User: A tryptophan sits on a strand in the site I am asking about, on a DUF5615 family PIN-like protein from Actinomycetota. What does an antibody Fv need to bind there?

Target: MRLFIDEHYPLEIARELRERDHDVASAIERDDLASSDDSFIFDRLQAERRAIMTNNHRDWRPLCADAIQAGEDHYGLILTADRTLARTRSNIRRFVELLDALFAANPAEDALVNHERWLP

Starting Fv: VH: EVQLVESGGALVQPGRSLRLSCAASGFTFRNPASHWVRQAPGKGLEWVSGINYDGSDTGYADSVKGRFTISRDNAKNSLYLQVNSLRAEDTALYYCVKVLLGDPDNPFFGNLFAYWGQGTLVTVSS VL: DIVMTQFPLSLPVTPGEPASISCRSSQSLDEDDDYGSLDWYLQKPGQSPQLLIYLDSHRASGVPDRFSGSGSGTDFTLKISRVEAEDVGVYYCMQDDEPPTFGQGTRLEIK

Folding the sequences together gives this model.
Amino acid sequence: MRLFIDEHYPLEIARELRERDHDVASAIERDDLASSDDSFIFDRLQAERRAIMTNNHRDWRPLCADAIQAGEDHYGLILTADRTLARTRSNIRRFVELLDALFAANPAEDALVNHERWLP
Amino acid sequence: EVQLVESGGALVQPGRSLRLSCAASGFTFRNPASHWVRQAPGKGLEWVSGINYDGSDTGYADSVKGRFTISRDNAKNSLYLQVNSLRAEDTALYYCVKVLLGDPDNPFFGNLFAYWGQGTLVTVSS
Amino acid sequence: DIVMTQFPLSLPVTPGEPASISCRSSQSLDEDDDYGSLDWYLQKPGQSPQLLIYLDSHRASGVPDRFSGSGSGTDFTLKISRVEAEDVGVYYCMQDDEPPTFGQGTRLEIK
Repeated sequence: MRLFIDEHYPLEIARELRERDHDVASAIERDDLASSDDSFIFDRLQAERRAIMTNNHRDWRPLCADAIQAGEDHYGLILTADRTLARTRSNIRRFVELLDALFAANPAEDALVNHERWLP
Repeated sequence: EVQLVESGGALVQPGRSLRLSCAASGFTFRNPASHWVRQAPGKGLEWVSGINYDGSDTGYADSVKGRFTISRDNAKNSLYLQVNSLRAEDTALYYCVKVLLGDPDNPFFGNLFAYWGQGTLVTVSS
Repeated sequence: DIVMTQFPLSLPVTPGEPASISCRSSQSLDEDDDYGSLDWYLQKPGQSPQLLIYLDSHRASGVPDRFSGSGSGTDFTLKISRVEAEDVGVYYCMQDDEPPTFGQGTRLEIK
């Protein structure tokens, strides 16, 4: 599994996951995606075979729906909600532990193809 | 082309049982959740039951809980509904429904009912 | 269970005129950390239901842009900017949390 984390999560999550030898990119570190619309970012991330973690269900779920209906794959959508897993510095360890377990259970690049995963 | 074809509906007396089936074809992706939705004649839609991809988690409307059992056979691309102790209020057209998006582990929220069969009619009459 | 209430239940419309259908939920659906959202289905005469609008306002594939969904909290609206004869049928709102629940339906007819 290869992961992209949107800009609304602490960067430390991506950094700690990379220290555990996971392939993780953060929107905060991707200047090449800055100021791009979600459709462009989505297409780029599918070309990189990355699952996407976001709390913005309304913008990202339709992009996955469009891909499936066009007969194309998407590499997974990991969804969080602040009520159950807030994107605060106090939760960085929780995110890292949950995602580390998800990587261990889903080692293949295509493990999350056409699936959603709701965290926690 | 995606197709869902239901079968097994019949005219039966109260207290009898039926097994409804749904054959799926034409999917280019693994559908994470499958559902049954029914419609009594001249009435609205009512969700009946849902099942996750591996069958480990199932849900039922209160009106059918304890009488109906959902199952699936992924090798046959088939969904089933065992309908027991049928009552007159179970008279309905039963639709097989599949979601477009979903979590294989948590299929019961965020349901996007994109794929519907033609339905199979269950009539329960004395 | 979340109760969905639609109004009107019957909606006769002259072709070319706008139509508006309301849906009210017994509980709020629009918090960012809430898993529920509102979807709209159309059942044309003699057909199975078809997905029309999902996630409150997103049109499903192949749905004309004369259809729009809006709303938040407990109050949601489906609008048709110019009704055509092919729009006849019963419109259902549905909230997609467990258990999924439908409104009672709005029958749109040409008068």

Advisor: The structures and binding outcomes here are all computed, not measured. Numbering is sequential along each chain. Antibody positions go by VH or VL, and all other residues are the target's. Each variant is compared with the reference, the best design so far.

User: What about VH phenylalanine 29 to leucine and aspartate 103 to asparagine, with VL leucine 55 and aspartate 56 both to glycine?

Advisor: VH Phe29 rests against Ile68 and Asn114, and VL Leu55 against Arg61 and Pro62. VH Asp103 and VL Asp56 form salt bridges with Arg117 and Arg58, respectively. The variant ranks far lower. No reliable binding arrangement emerges, perhaps because charge pairing and packing are stripped together.

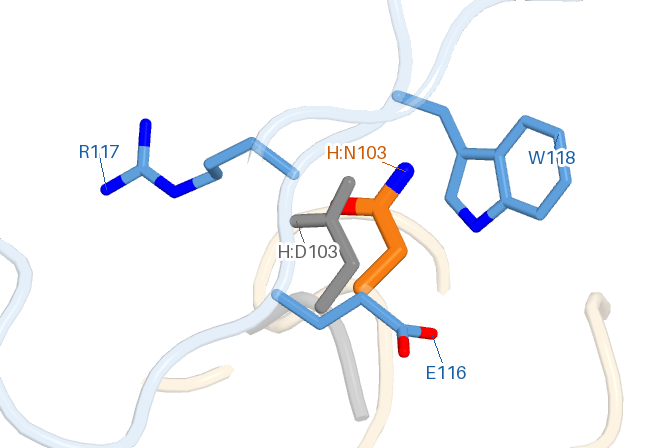
VH aspartate 103 to asparagine beside Glu116, Arg117 and Trp118, with the old side chain gray, the new orange and target residues blue. These views use one predicted model apiece and draw its polar contacts as dashes; some don't hold up in repeat predictions, and the text doesn't count them.

User: And VH phenylalanine 29 to tyrosine with phenylalanine 109 to threonine?

Advisor: The first ring contacts Ile68 and Asn114, the second Trp118. The prediction is essentially unchanged. Tyrosine keeps both partners while threonine loses Trp118, suggesting that VH Phe109 is dispensable here.

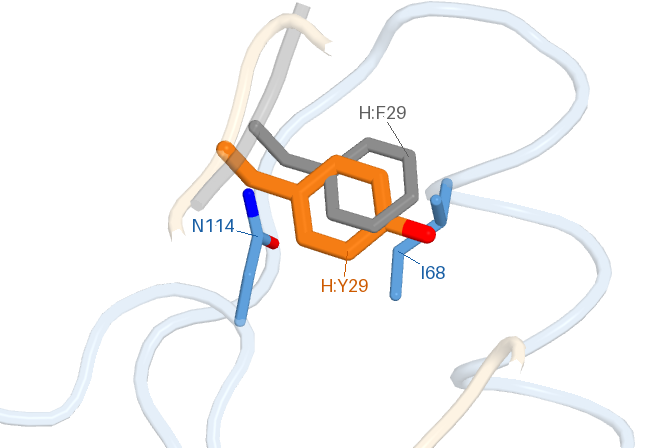
VH phenylalanine 29 to tyrosine, with Ile68 and Asn114.

User: What about VH alanine 33 to glycine and VL alanine 60 to phenylalanine?

Advisor: Neither alanine has a stable target contact. This variant comes out ahead in the prediction and becomes the reference. VL Phe60 lies against Gln69, plausibly covering more helix surface, though either replacement could be responsible. The VH Arg30 backbone gains a hydrogen bond to His115, while VL Tyr35 loses one to Thr84.

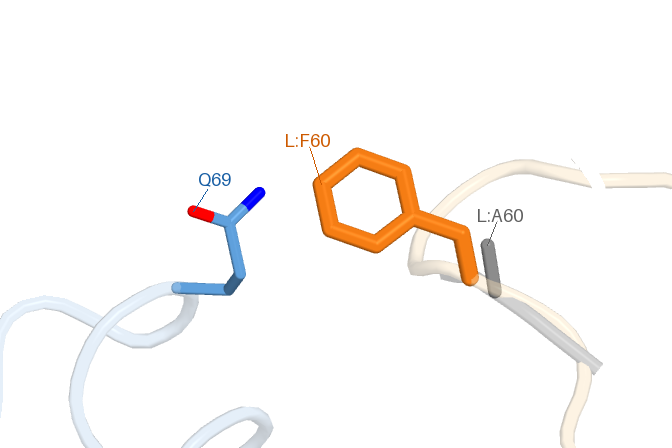
VL alanine 60 to phenylalanine, with Gln69.

User: How about VH glycine 102 to alanine, with VL tyrosine 35 to arginine and glycine 36 to proline?

Advisor: The VH and VL glycines hydrogen-bond through their backbones to Glu116 and Arg58, respectively, and the tyrosine contacts Trp118. Predicted binding is much worse. Arginine still reaches Trp118, but those hydrogen bonds and the VH Asp103 salt bridge disappear. The loops may need conformations that glycine allows.

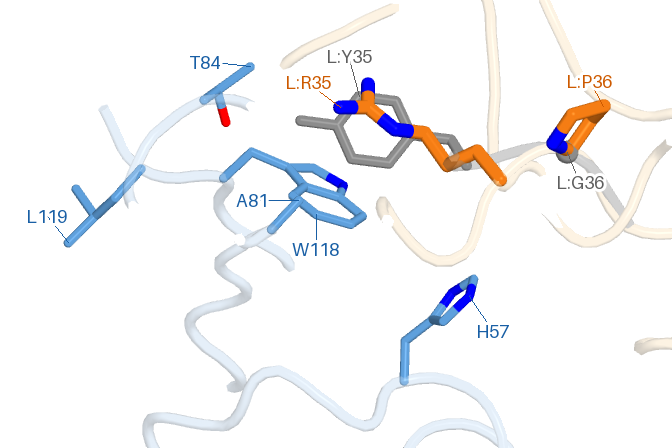
VL tyrosine 35 to arginine and glycine 36 to proline, near His57 and Trp118.

User: What of VH aspartate 57 to asparagine and glycine 110 to lysine, plus VL aspartate 33 to asparagine?

Advisor: VH Asp57 has no lasting contact, the glycine backbone bonds to Arg61, and VL Asp33 grazes Ala81 through Arg83. The variant ranks higher, so all three replacements carry forward. Lysine keeps the backbone bond and adds packing against Trp118. Its long chain lying against the ring may explain the gain, despite a lost VH Asp103 salt bridge, but its contribution is not isolated.

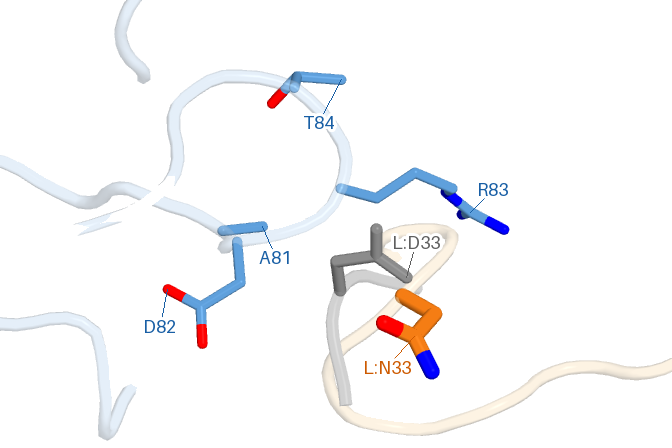
VL aspartate 33 to asparagine, beside Ala81 through Thr84.

User: And returning VL asparagine 33 to aspartate, with serine 37 to glycine?

Advisor: The asparagine has no regular partner, and the serine brushes Arg58. The result is about level with the reference, which stays. Both new residues only skim Arg58, so these positions seem to contribute little.

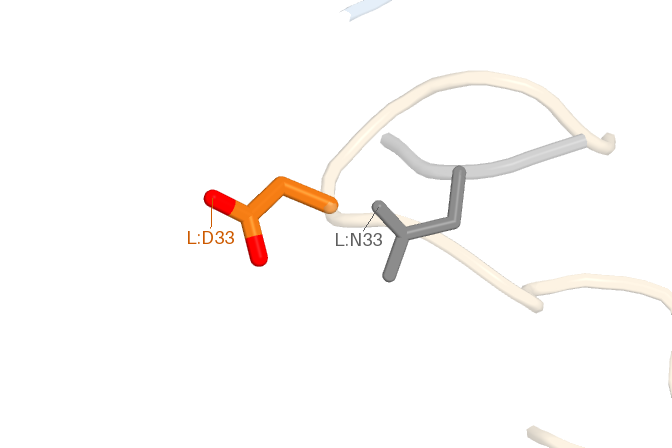
VL asparagine 33 to aspartate, with the old binder overlaid on the new pose and no target residue near enough to draw.

User: What about VH lysine 110 to glycine and VL tyrosine 35 to methionine?

Advisor: Both side chains contact Trp118, and the tyrosine also meets Ala81. This pair is predicted to bind worse. Glycine retains only the Arg61 bond, and methionine only the Trp118 contact. Thinner packing around the tryptophan is a likely cause.

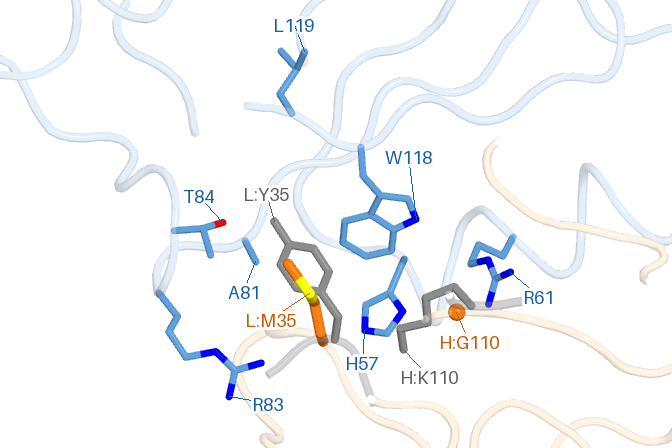
VL tyrosine 35 to methionine and VH lysine 110 to glycine, with Arg61, Ala81 and Trp118.

User: How do VH proline 32 to tyrosine and asparagine 106 to tryptophan fare with VL glutamate 31 to tryptophan?

Advisor: The proline sits against His115, the asparagine grazes Trp118, and the glutamate lacks a stable partner. The variant comes out behind in the prediction. VL Trp31 gains Ala81, Arg83 and Trp118, but VH Tyr32 merely brushes Asn114, and VH Phe29 loses Ile68 and Asn114. Disturbing CDR-H1 may outweigh the gains.

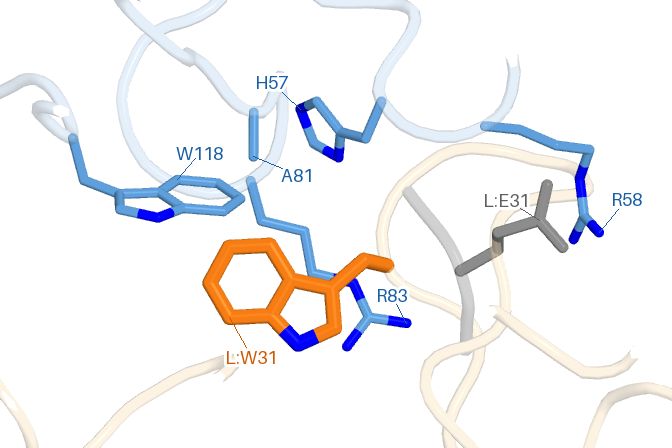
VL glutamate 31 to tryptophan, with Ala81, Arg83 and Trp118.

User: And VH phenylalanine 29 to tyrosine, arginine 30 to glycine and asparagine 106 to aspartate?

Advisor: The phenylalanine contacts Ile68 and Asn114, the arginine backbone bonds to His115, and the asparagine skims Trp118. This ranks lower. Tyrosine makes only glancing contacts, and the other two disengage. Since tyrosine is tolerated in an earlier variant, glycine may be loosening the loop.

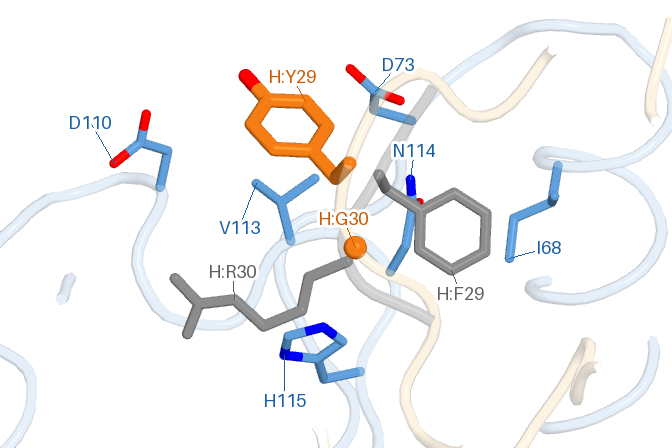
VH phenylalanine 29 to tyrosine and arginine 30 to glycine, with Ile68, Asn114 and His115.

User: What about VH aspartate 105 to proline, with VL glycine 36 to alanine and leucine 55 to phenylalanine?

Advisor: The aspartate pairs with Arg117, the glycine brushes Arg58, and the leucine nestles against Arg58, Arg61 and Pro62. The variant falls far behind in the prediction. That salt bridge and both Arg58 contacts vanish, as does the VH Asp103 bond to the Trp118 backbone. Proline may distort CDR-H3 as well as removing a charge.

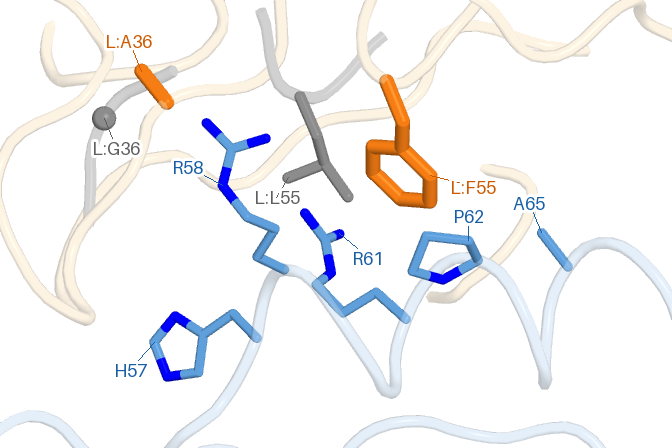
VL leucine 55 to phenylalanine and glycine 36 to alanine, with Arg58, Arg61 and Pro62.

User: How about VH phenylalanine 29 to tyrosine and proline 104 to arginine, with VL aspartate 30 to glutamine and aspartate 97 to asparagine?

Advisor: The phenylalanine meets Ile68 and Asn114, the proline meets His115 and Arg117, and neither aspartate holds a contact. This variant is predicted to bind better and becomes the reference.

VH Arg104 hydrogen-bonds to target Asn106 and the Ala111 backbone, lies along Leu112 and His115, and pairs backbones with Glu116. Arginine offers reach and a backbone NH that proline lacks, a plausible reason for the gain. The credit may be shared, since the VL Gln30 backbone bonds to Arg83 and VH Asp103 regains its salt bridge.

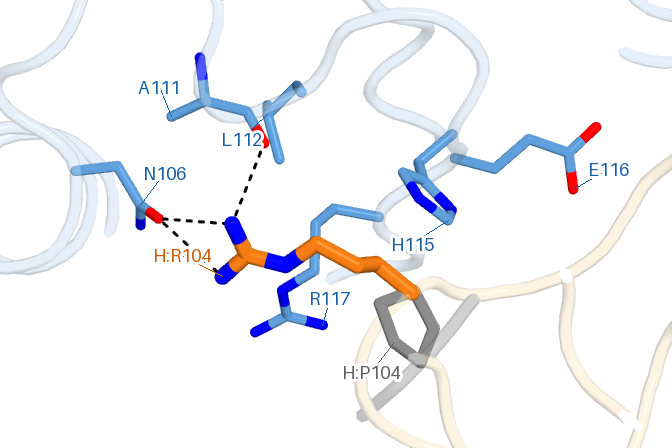
VH proline 104 to arginine, with target Asn106, Ala111, Leu112, His115 and Glu116.

User: And VH arginine 30 to leucine and aspartate 103 to alanine, with VL tyrosine 35 to isoleucine and phenylalanine 60 to leucine?

Advisor: The arginine grazes His115, the aspartate bonds to Arg117 and Trp118, the tyrosine contacts Thr80, Ala81, Trp118 and Leu119, and the phenylalanine meets Gln69. The ranking hardly moves, and the reference stands. VH Leu30 bonds to His115 through its backbone, VL Ile35 keeps Ala81 and Trp118, and VL Leu60 keeps Gln69. The contacts do not clearly explain why losing the aspartate's bonds is tolerated.

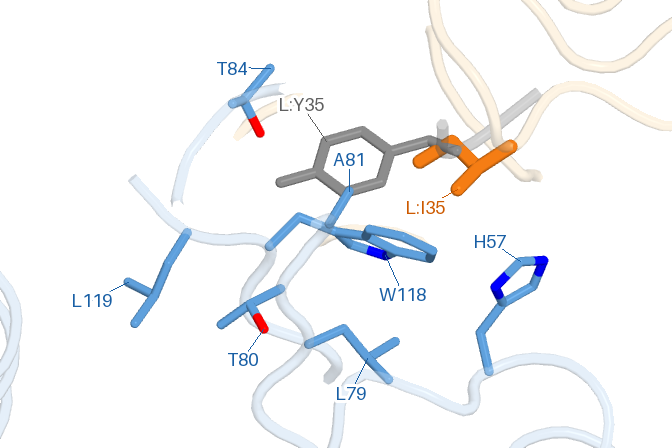
VL tyrosine 35 to isoleucine, with Thr80, Ala81, Trp118 and Leu119.

User: What about VH glycine 102 to tyrosine, arginine 104 to histidine and lysine 110 to methionine?

Advisor: The glycine pairs backbones with Glu116, the arginine reaches target Asn106, Ala111 and Leu112, and the lysine contacts Arg61 and Trp118. This ranks much lower. Methionine preserves the lysine's packing, but tyrosine trades Glu116 for His115, and histidine loses those three partners. The first two replacements therefore seem the likelier causes.

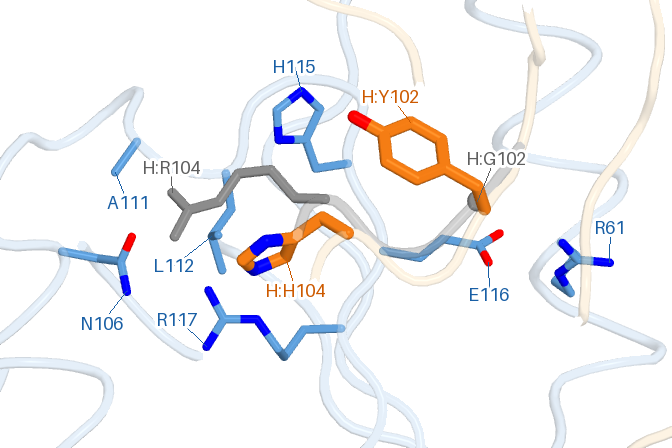
VH arginine 104 to histidine and glycine 102 to tyrosine, with target Asn106, His115 and Glu116.

User: And VH leucine 101 to phenylalanine, with VL glutamate 31 to valine and serine 61 to asparagine?

Advisor: The leucine fits against Arg61, Cys64 and Ala65, while the glutamate brushes Arg83 and the serine Gln69. Predicted binding is worse. Valine settles against Arg83, but phenylalanine exchanges Cys64 for Glu116, and VH Gly102 and VL Gln30 lose their backbone hydrogen bonds. The larger ring may displace the neighboring backbone.

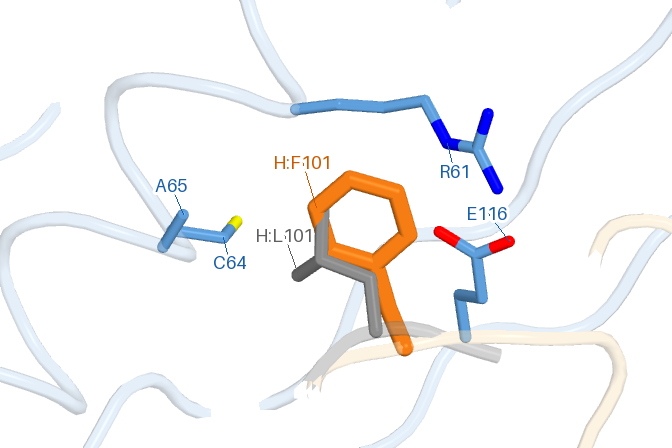
VH leucine 101 to phenylalanine, with Arg61, Cys64, Ala65 and Glu116.

User: Which design ranks highest overall?

Advisor: The one carrying VH Tyr29, Gly33, Asn57, Arg104 and Lys110, with VL Gln30, Asn33, Phe60 and Asn97. It is predicted to bind far better than the starting Fv.

Final Fv: VH: EVQLVESGGALVQPGRSLRLSCAASGFTYRNPGSHWVRQAPGKGLEWVSGINYDGSNTGYADSVKGRFTISRDNAKNSLYLQVNSLRAEDTALYYCVKVLLGDRDNPFFKNLFAYWGQGTLVTVSS VL: DIVMTQFPLSLPVTPGEPASISCRSSQSLQEDNDYGSLDWYLQKPGQSPQLLIYLDSHRFSGVPDRFSGSGSGTDFTLKISRVEAEDVGVYYCMQDNEPPTFGQGTRLEIK

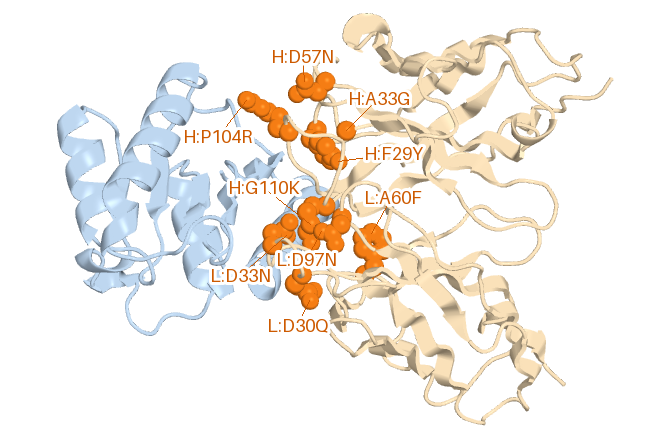
The whole final complex, with the target pale blue, the binder pale orange and side chains that differ from the start as orange spheres.

User: So what does this target want from a binder?

Advisor: The predictions favor a CDR-H3 spanning the helix and the Trp118 strand: leucines at VH 100 and 101 against the helix, glycine at VH 102 beside Glu116, a long hydrogen-bond donor at VH 104, and an acid facing Arg117. They also favor flanking Trp118 with a long side chain at VH 110 and tyrosine, or perhaps isoleucine, at VL 35. Along the helix, the preferred design has VL Leu55 and Asp56 at Arg58, a sizeable hydrophobic residue at VL 60 and an aromatic at VH 29.

Because the replacements come in groups, these preferences are inferences. The predictions argue against extra bulk at VH 101, VH 102 or VL 36, proline at VH 105, and removing several salt bridges and packing contacts at once.